Q: The target is indole-3-glycerol phosphate synthase from Metallosphaera sedula: MPRYLEGWIKDVVENAKRRPYVSRSREKPVLQIIPRIRAVKGAGLNPVIAEYKRKSPSGFSEDRDPISYAKSMEQGGAVAISVITENTVFGGSYEYLERIARNVKIPLLMKDFVVSENQVDTAYDLGADFVLLIVRILTERELSGLLEYVRSYGMEALVEVHDREDLDIALRSGASLIGVNSRDLFSLTIQKEMAMKLLEQIPSTVTKVAESGIESAEEIRLLREKGADAFLIGSSLMRNPDKIKEFVQG

The starting minibinder is: SEAEEEIADLMRKERRHSKAFGKNLKAAMDANDGDYDEPRKLIDAFTKFLIVFLKKLRAVLERQ

Predicted starting complex, target first:
């Protein structure tokens, strides 16, 4: 049984289990996110994963055209676009992922509560290049199985951790791309100090993504100093897309 | 039957992953510059998938 299925998270996960597979013909090969992050770092820039997010349980709300937003993030130098597809709480949609995939050429993350092979099949068909797997909502066996399933499509998994126990599970499962989410799933509060300590504990052989609560280039520099390789940024870029160049150039 | 449905689903998934593997391997081979790390990773991942697929297929038949 997954470790942390309570409250609104339980409802979202149950909805995720009921979502049907969406079949599409995928023409393009999968883009490799980790080498692209390394290339952006090698150029002296900050790898920014720009997130399209219409709303969240924290009260955030912003209504933008997904294609216009994704194109502006690509033009501004984002290394990837994160597309929220969870449809009951976050106002996401598989349609947004599909439309963005047809209009940009950088890697796409399907950002959702992935618990089934059907969701991974859908992510591949809709044009995703990597998929979010949240340690806290999966058993270690489920995480390992889904990670291998994602990788067999040529995609990568962003394996999201919230504490040291999550991190240990992710490392044992062979995660190559780990996201440290500073927002607690239950309280929805940002735990920046704890997130930075966790980043320092991740081995240098793993590519590290800092998630949630990033509002400024100064925060990006601090997170980079704590070991972050990439920065997943939603709310502040949705509110002000023009910040993308400042964040990338830091 | 339930067994036939399970086998059909497993075969459908195998075909999907095999098609993805072919596209991704071709792209990785076309893009490599004497470094075969990405092609090797793709082969390893697909190999793991095939092993799991065959074990699942055998398990369905053993329950019959």
């Amino acid at each position: 049984m997954p470790r942390y299925l309570e409250g609104w998270i339980k409802d979202v996960v149950e909805n995720a289990k009921r979502r049907p597979y969406v079949s599409r013909s995928r023409e393009k090969p999968v883009l490799q996110i980790i080498p692209r992050i390394r290339a952006v770092k090698g150029a002296g820039l900050n790898p920014v994963i720009a997130e399209y997010k219409r709303k969240s349980p924290s009260g955030f709300s912003e209504d933008r055209d997904p294609i216009s937003y994704a194109k502006s993030m690509e033009q501004g130098g984002a290394v990837a676009i994160s597309v929220i597809t969870e449809n009951t709480v976050f106002g996401g949609s598989y349609e947004y992922l599909e439309r963005i995939a047809r209009n940009v050429k950088i890697p796409l993350l399907m950002k959702d509560f992935v618990v089934s092979e059907n969701q991974v099949d859908t992510a591949y068909d809709l044009g995703a290049d990597f998929v979010l797997l949240i340690v806290r909502i999966l058993t270690e066996r489920e995480l390992s199985g889904l990670l291998e399933y994602v990788r067999s499509y040529g995609m990568e998994a962003l394996v999201e951790v919230h504490d040291r126990e999550d991190l240990d599970i992710a490392l044992r499962s062979g995660a190559s791309l780990i996201g440290v989410n500073s927002r607690d799933l239950f309280s929805l509060t940002i735990q920046k100090e704890m997130a930075m300590k966790l980043l320092e504990q991740i081995p240098s052989t793993v590519t590290k993504v800092a998630e949630s609560g990033i509002e400024s280039a100064e925060e990006i520099r601090l997170l980079r100093e704590k070991g972050a390789d990439a920065f997943l940024i939603g709310s502040s870029l949705m509110r002000n897309p023009d910040k993308i160049k400042e964040f990338v150039q830091g | 039957s339930e067994a036939e449905e399970e086998i059909a689903d497993l075969m459908r998934k195998e075909r999907r992953h095999s098609k993805a593997f072919g596209k991704n391997l071709k792209a990785a081979m076309d893009a490599n510059d004497g470094d075969y790390d990405e092609p090797r990773k793709l082969i390893d991942a697909f190999t793991k998938f095939l092993i799991v697929f065959l074990k699942k297929l055998r398990a369905v038949l053993e329950r019959q």

A: All structures and binding outcomes discussed here come from computed models of the complex, not from measurements.

Q: On the binder's first helix, R16 hydrogen-bonds to target Y21, Y153 and the D121 backbone, and forms a salt bridge with D125. Does predicted binding get worse or better with R16M?

A: Better, most likely. Methionine gives up those polar bonds and lies against Y21, D121 and Y153. A slimmer flexible chain may fit beside the tyrosines more easily. This mutant becomes the parent sequence.

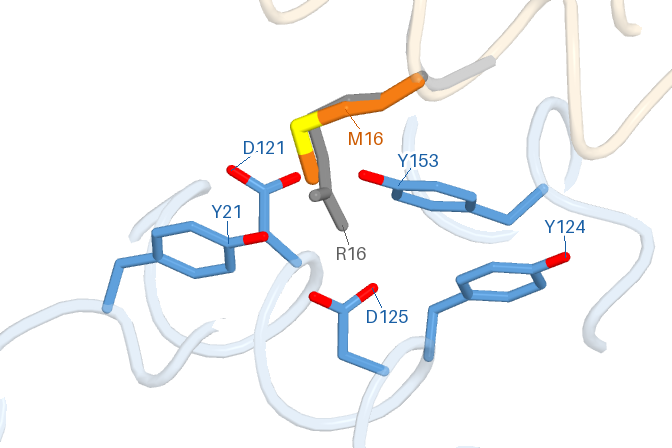
R16M beside target Y21, D121, D125 and Y153, with the old side chain gray, the new one orange and target residues blue. Only one of the repeated predictions is pictured each time, with dashes for its possible hydrogen bonds; a bond that most other predictions lack is treated as absent in the text.

Q: Binder K23 hydrogen-bonds to the target's R26 backbone, and K56, on the second helix, pairs with target E117. Would ordering K23I with K56R give me a better binder?

A: Yes, a better one is predicted. I23 rests against target loop residues E27 and P29, R56 keeps the salt bridge, and binder K19 gains one to E27. Isoleucine plausibly suits the nonpolar proline ring, though either substitution could be responsible. Both carry forward.

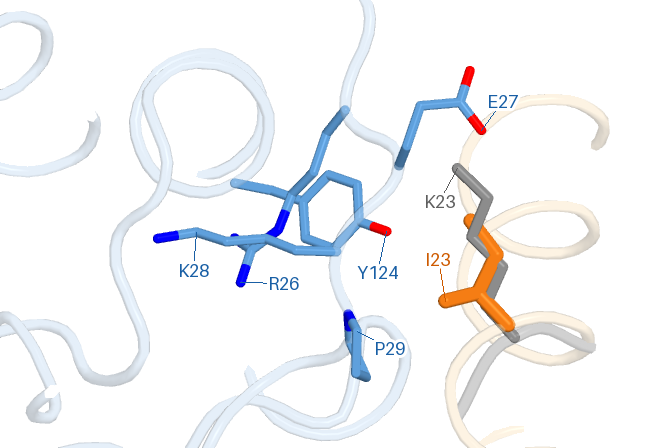
K23I beside target R26, E27, K28 and P29.

Q: Binder K13 forms salt bridges with target E117 and D121 and hydrogen bonds with N118 and Y149, while A45 touches target R151. Is K13H with A45Q predicted to strengthen or weaken binding?

A: Predicted to weaken it greatly. H13 keeps only a hydrogen bond to D121, and Q45 still meets R151. Losing a positive charge at this acidic patch is the likely cause, though the pairing leaves that open.

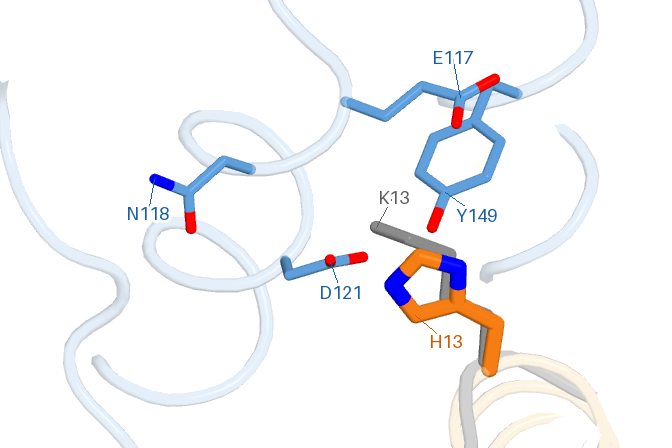
K13H beside target E117, N118, D121 and Y149.

Q: Binder N24 hydrogen-bonds to the target backbone at V30 and Y153, and F49 leans on target Y149 and S152. Is binding worse or better with N24A and F49L?

A: Much worse, the predictions say. A24 has no lasting contact, and L49 reaches only S152. The missing backbone bonds and the lost aromatic contact could each contribute.

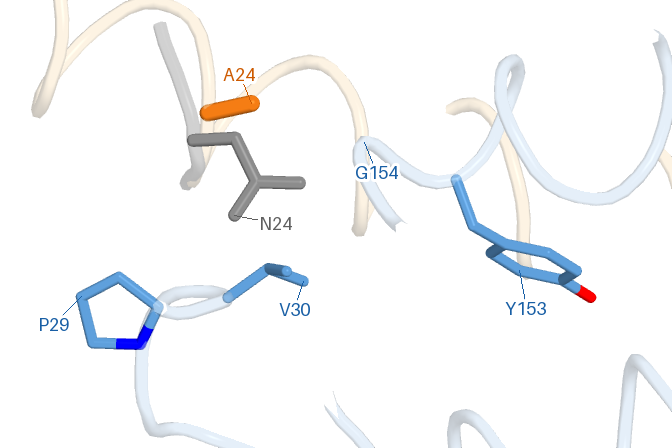
N24A beside target P29, V30, Y153 and G154.

Q: V52, on the binder's second helix, makes no consistent contact. Would V52K give me a better binder?

A: No, an equivalent one is expected. Lysine forms a salt bridge with target E148, perhaps too exposed to water to add much. The parent sequence keeps valine.

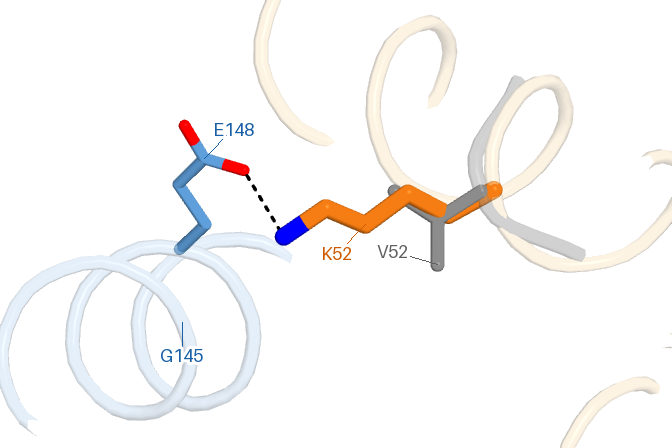
V52K beside target G145 and E148.

Q: Binder M16 lies against target Y21, D121 and Y153, while K55 has no regular partner there. Should M16K with K55E strengthen or weaken binding?

A: Neither; predicted binding stays about the same. K16 hydrogen-bonds to Y21 and the target's R24 backbone and pairs with D125, while E55 stays unengaged. These polar bonds may offset the lost methionine contacts. Neither substitution is kept.

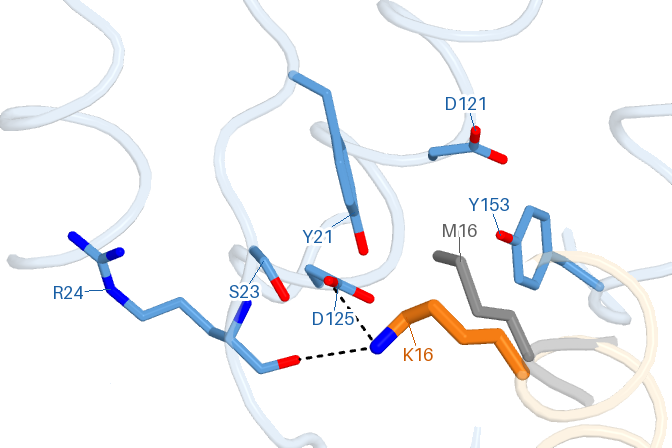
M16K beside target Y21, R24, D121, D125 and Y153.

Q: Binder A45 sits against target R151. Can you tell me whether binding gets worse or better with A45L?

A: Most likely neither, going by the models. Leucine meets the same arginine and finds no new partner, so extra bulk seems to offer little. Alanine stays.

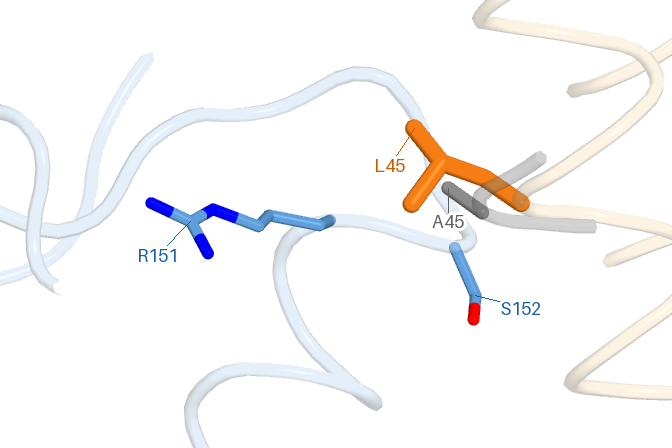
A45L beside target R151 and S152.

Q: Binder I23 contacts target E27 and P29, and F49 contacts target Y149 and S152. Would ordering I23W with F49V improve on the parent sequence?

A: No, a far worse binder is predicted. W23 spreads along the target loop from R26 to P29, and V49 keeps both partners, but binder K13, M16 and H17 each lose a contact. Enlarging one side chain while shrinking another may shift how the helices sit.

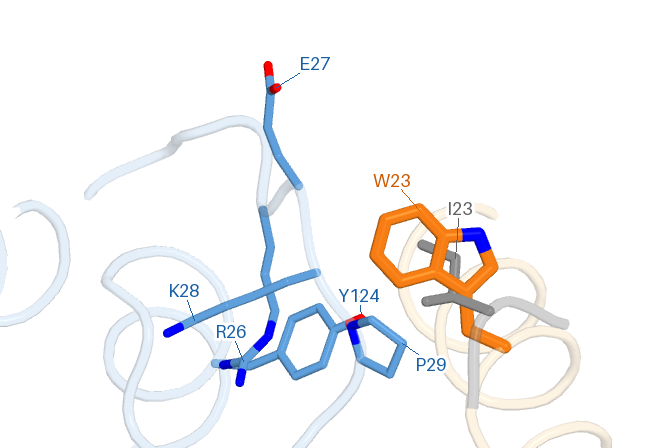
I23W beside target R26, E27, K28 and P29.

Q: Binder M16 touches target Y21, D121 and Y153, and I23 touches the loop at E27 and P29. Does M16F with I23V strengthen or weaken binding?

A: It is predicted to weaken it. F16 retains methionine's partners, whereas V23 reaches only P29. Valine may be too short or phenylalanine too rigid; this mutant cannot separate the two.

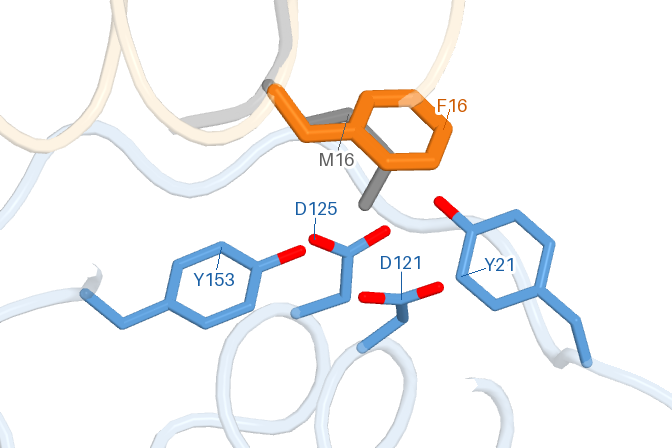
M16F beside target Y21, D121, D125 and Y153.

Q: Binder H17 nestles against target Y149, S152 and Y153, hydrogen-bonding to the first two, while M16 also meets Y153. Is binding worse or better with M16L and H17L?

A: Worse, according to the predictions. L16 keeps methionine's contacts, but L17 loses both hydrogen bonds and no longer touches Y149. That suggests histidine's polar ring suits these hydroxyl groups, although M16L may share the blame.

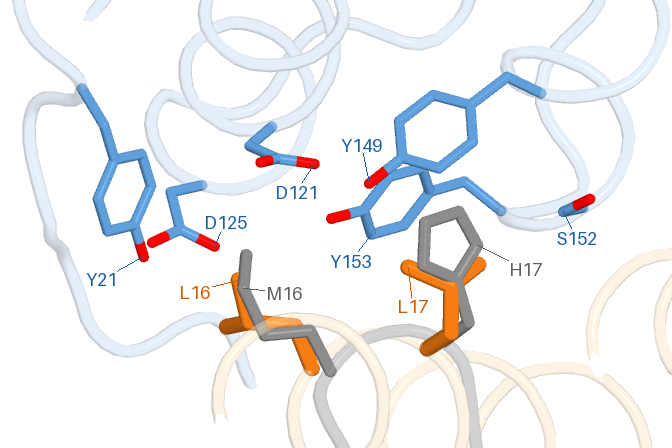
H17L and M16L beside target Y21, D121, Y149, S152 and Y153.

Q: With binder M16 against target Y21, D121 and Y153, and A45 against target R151, would M16K plus A45N give me a better binder?

A: No, an equivalent one in the models, so the parent sequence stands. K16 again bonds to Y21 and pairs with target D125, and N45 still touches R151. Position 16 appears to accept a slender chain, charged or not.

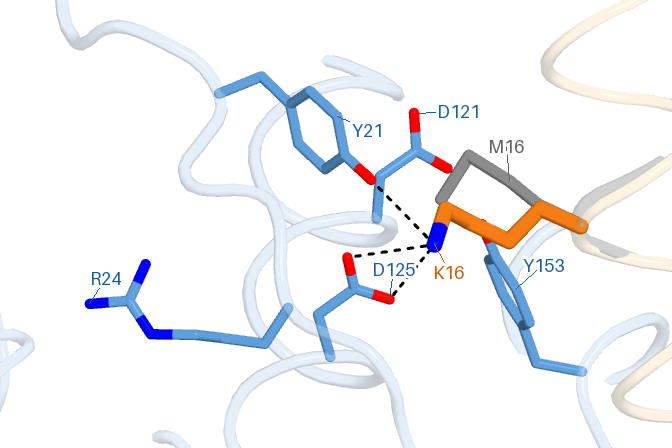
M16K beside target Y21, D121, D125 and Y153.

Q: Binder A20 tucks against target Y124 and Y153, and E38 only grazes target Q32. Is A20W with E38Q expected to strengthen or weaken binding?

A: Expected to weaken it sharply. W20 adds contacts with target S25 and R26, and Q38 hydrogen-bonds to Q32, yet binder R12, M16 and H17 all lose contacts. Tryptophan probably crowds a space suited to alanine and displaces the first helix, though its effect is not isolated.

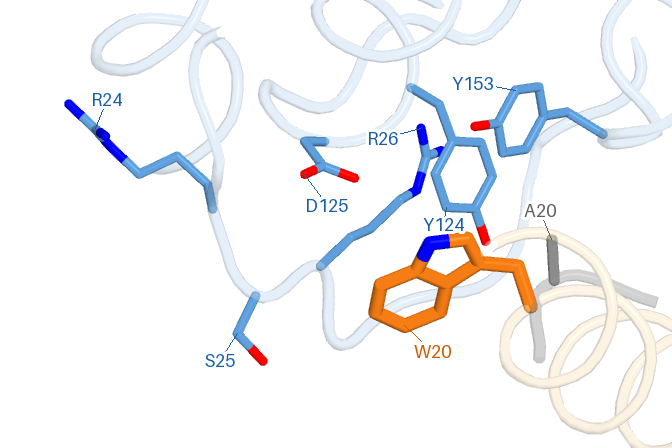
A20W beside target S25, R26, Y124 and Y153.

Q: D33, in the binder's loop, has no stable target contact, and E38 just brushes target Q32. Would ordering D33P with E38R give me a better binder?

A: Yes, a better binder is predicted. R38 lies along Q32 and hydrogen-bonds to the target's G154 backbone, while P33 stays out of the interface. Arginine can donate a hydrogen bond where glutamate cannot, and proline may stiffen the loop, so either could help. Both join the parent sequence.

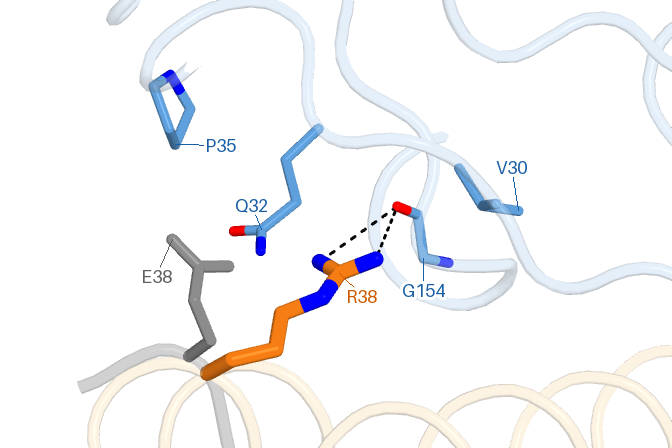
E38R beside target V30, Q32, P35 and G154.

Q: Binder H17 hydrogen-bonds to target Y149 and S152, and I23 rests on target E27 and P29. Does binding get worse or better with H17F and I23W?

A: Far worse, by prediction. F17 keeps histidine's neighbors without its hydrogen bonds, W23 adds target K28, and binder A45 and F49 lose contacts. Both the lost polarity and tryptophan's bulk are plausible causes.

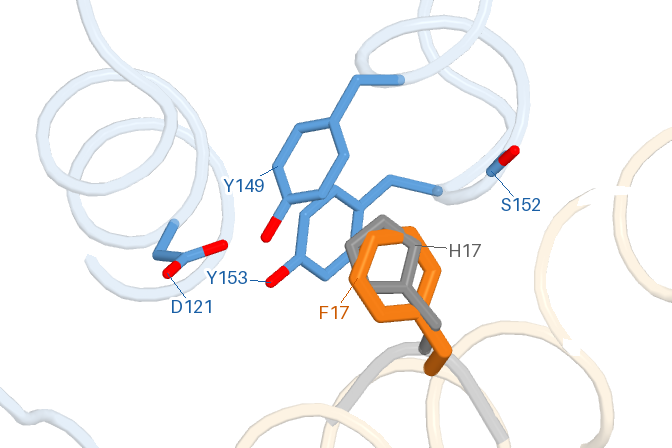
H17F beside target D121, Y149, S152 and Y153.

Q: Which sequence ranks best overall?

A: The one carrying R16M, K23I, D33P, E38R and K56R, predicted to bind far better than the start: SEAEEEIADLMRKERMHSKAFGINLKAAMDANPGDYDRPRKLIDAFTKFLIVFLKRLRAVLERQ

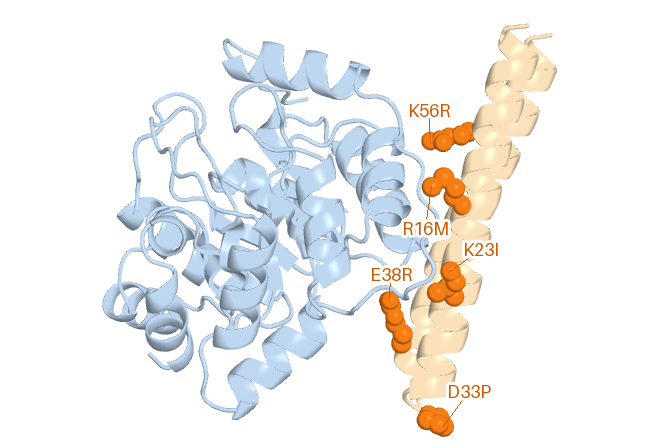
The final complex, with the target pale blue, the binder pale orange and side chains that differ from the start as orange spheres.

Q: What does this target want from a binder?

A: On the first helix, the predictions favor positive R12 and K13 facing target D121 and E117, a slender, flexible residue at 16, hydrogen-bonding H17 and small A20 among the target's tyrosines. At the target loop, they favor K19 pairing with E27, medium-sized nonpolar I23 against P29, and N24 bonding to the backbone.

On the second helix, they favor R38 reaching the target's G154 backbone, accompanied by P33 in the binder loop, aromatic F49 against target Y149 and S152, and a positive residue at 56 near E117. Binder positions 45, 52 and 55 appear tolerant.

Though the evidence comes from paired substitutions, the predictions argue against tryptophan at 20 or 23, shrinking F49, and removing the charge at 13 or the hydrogen bonds at 17 and 24.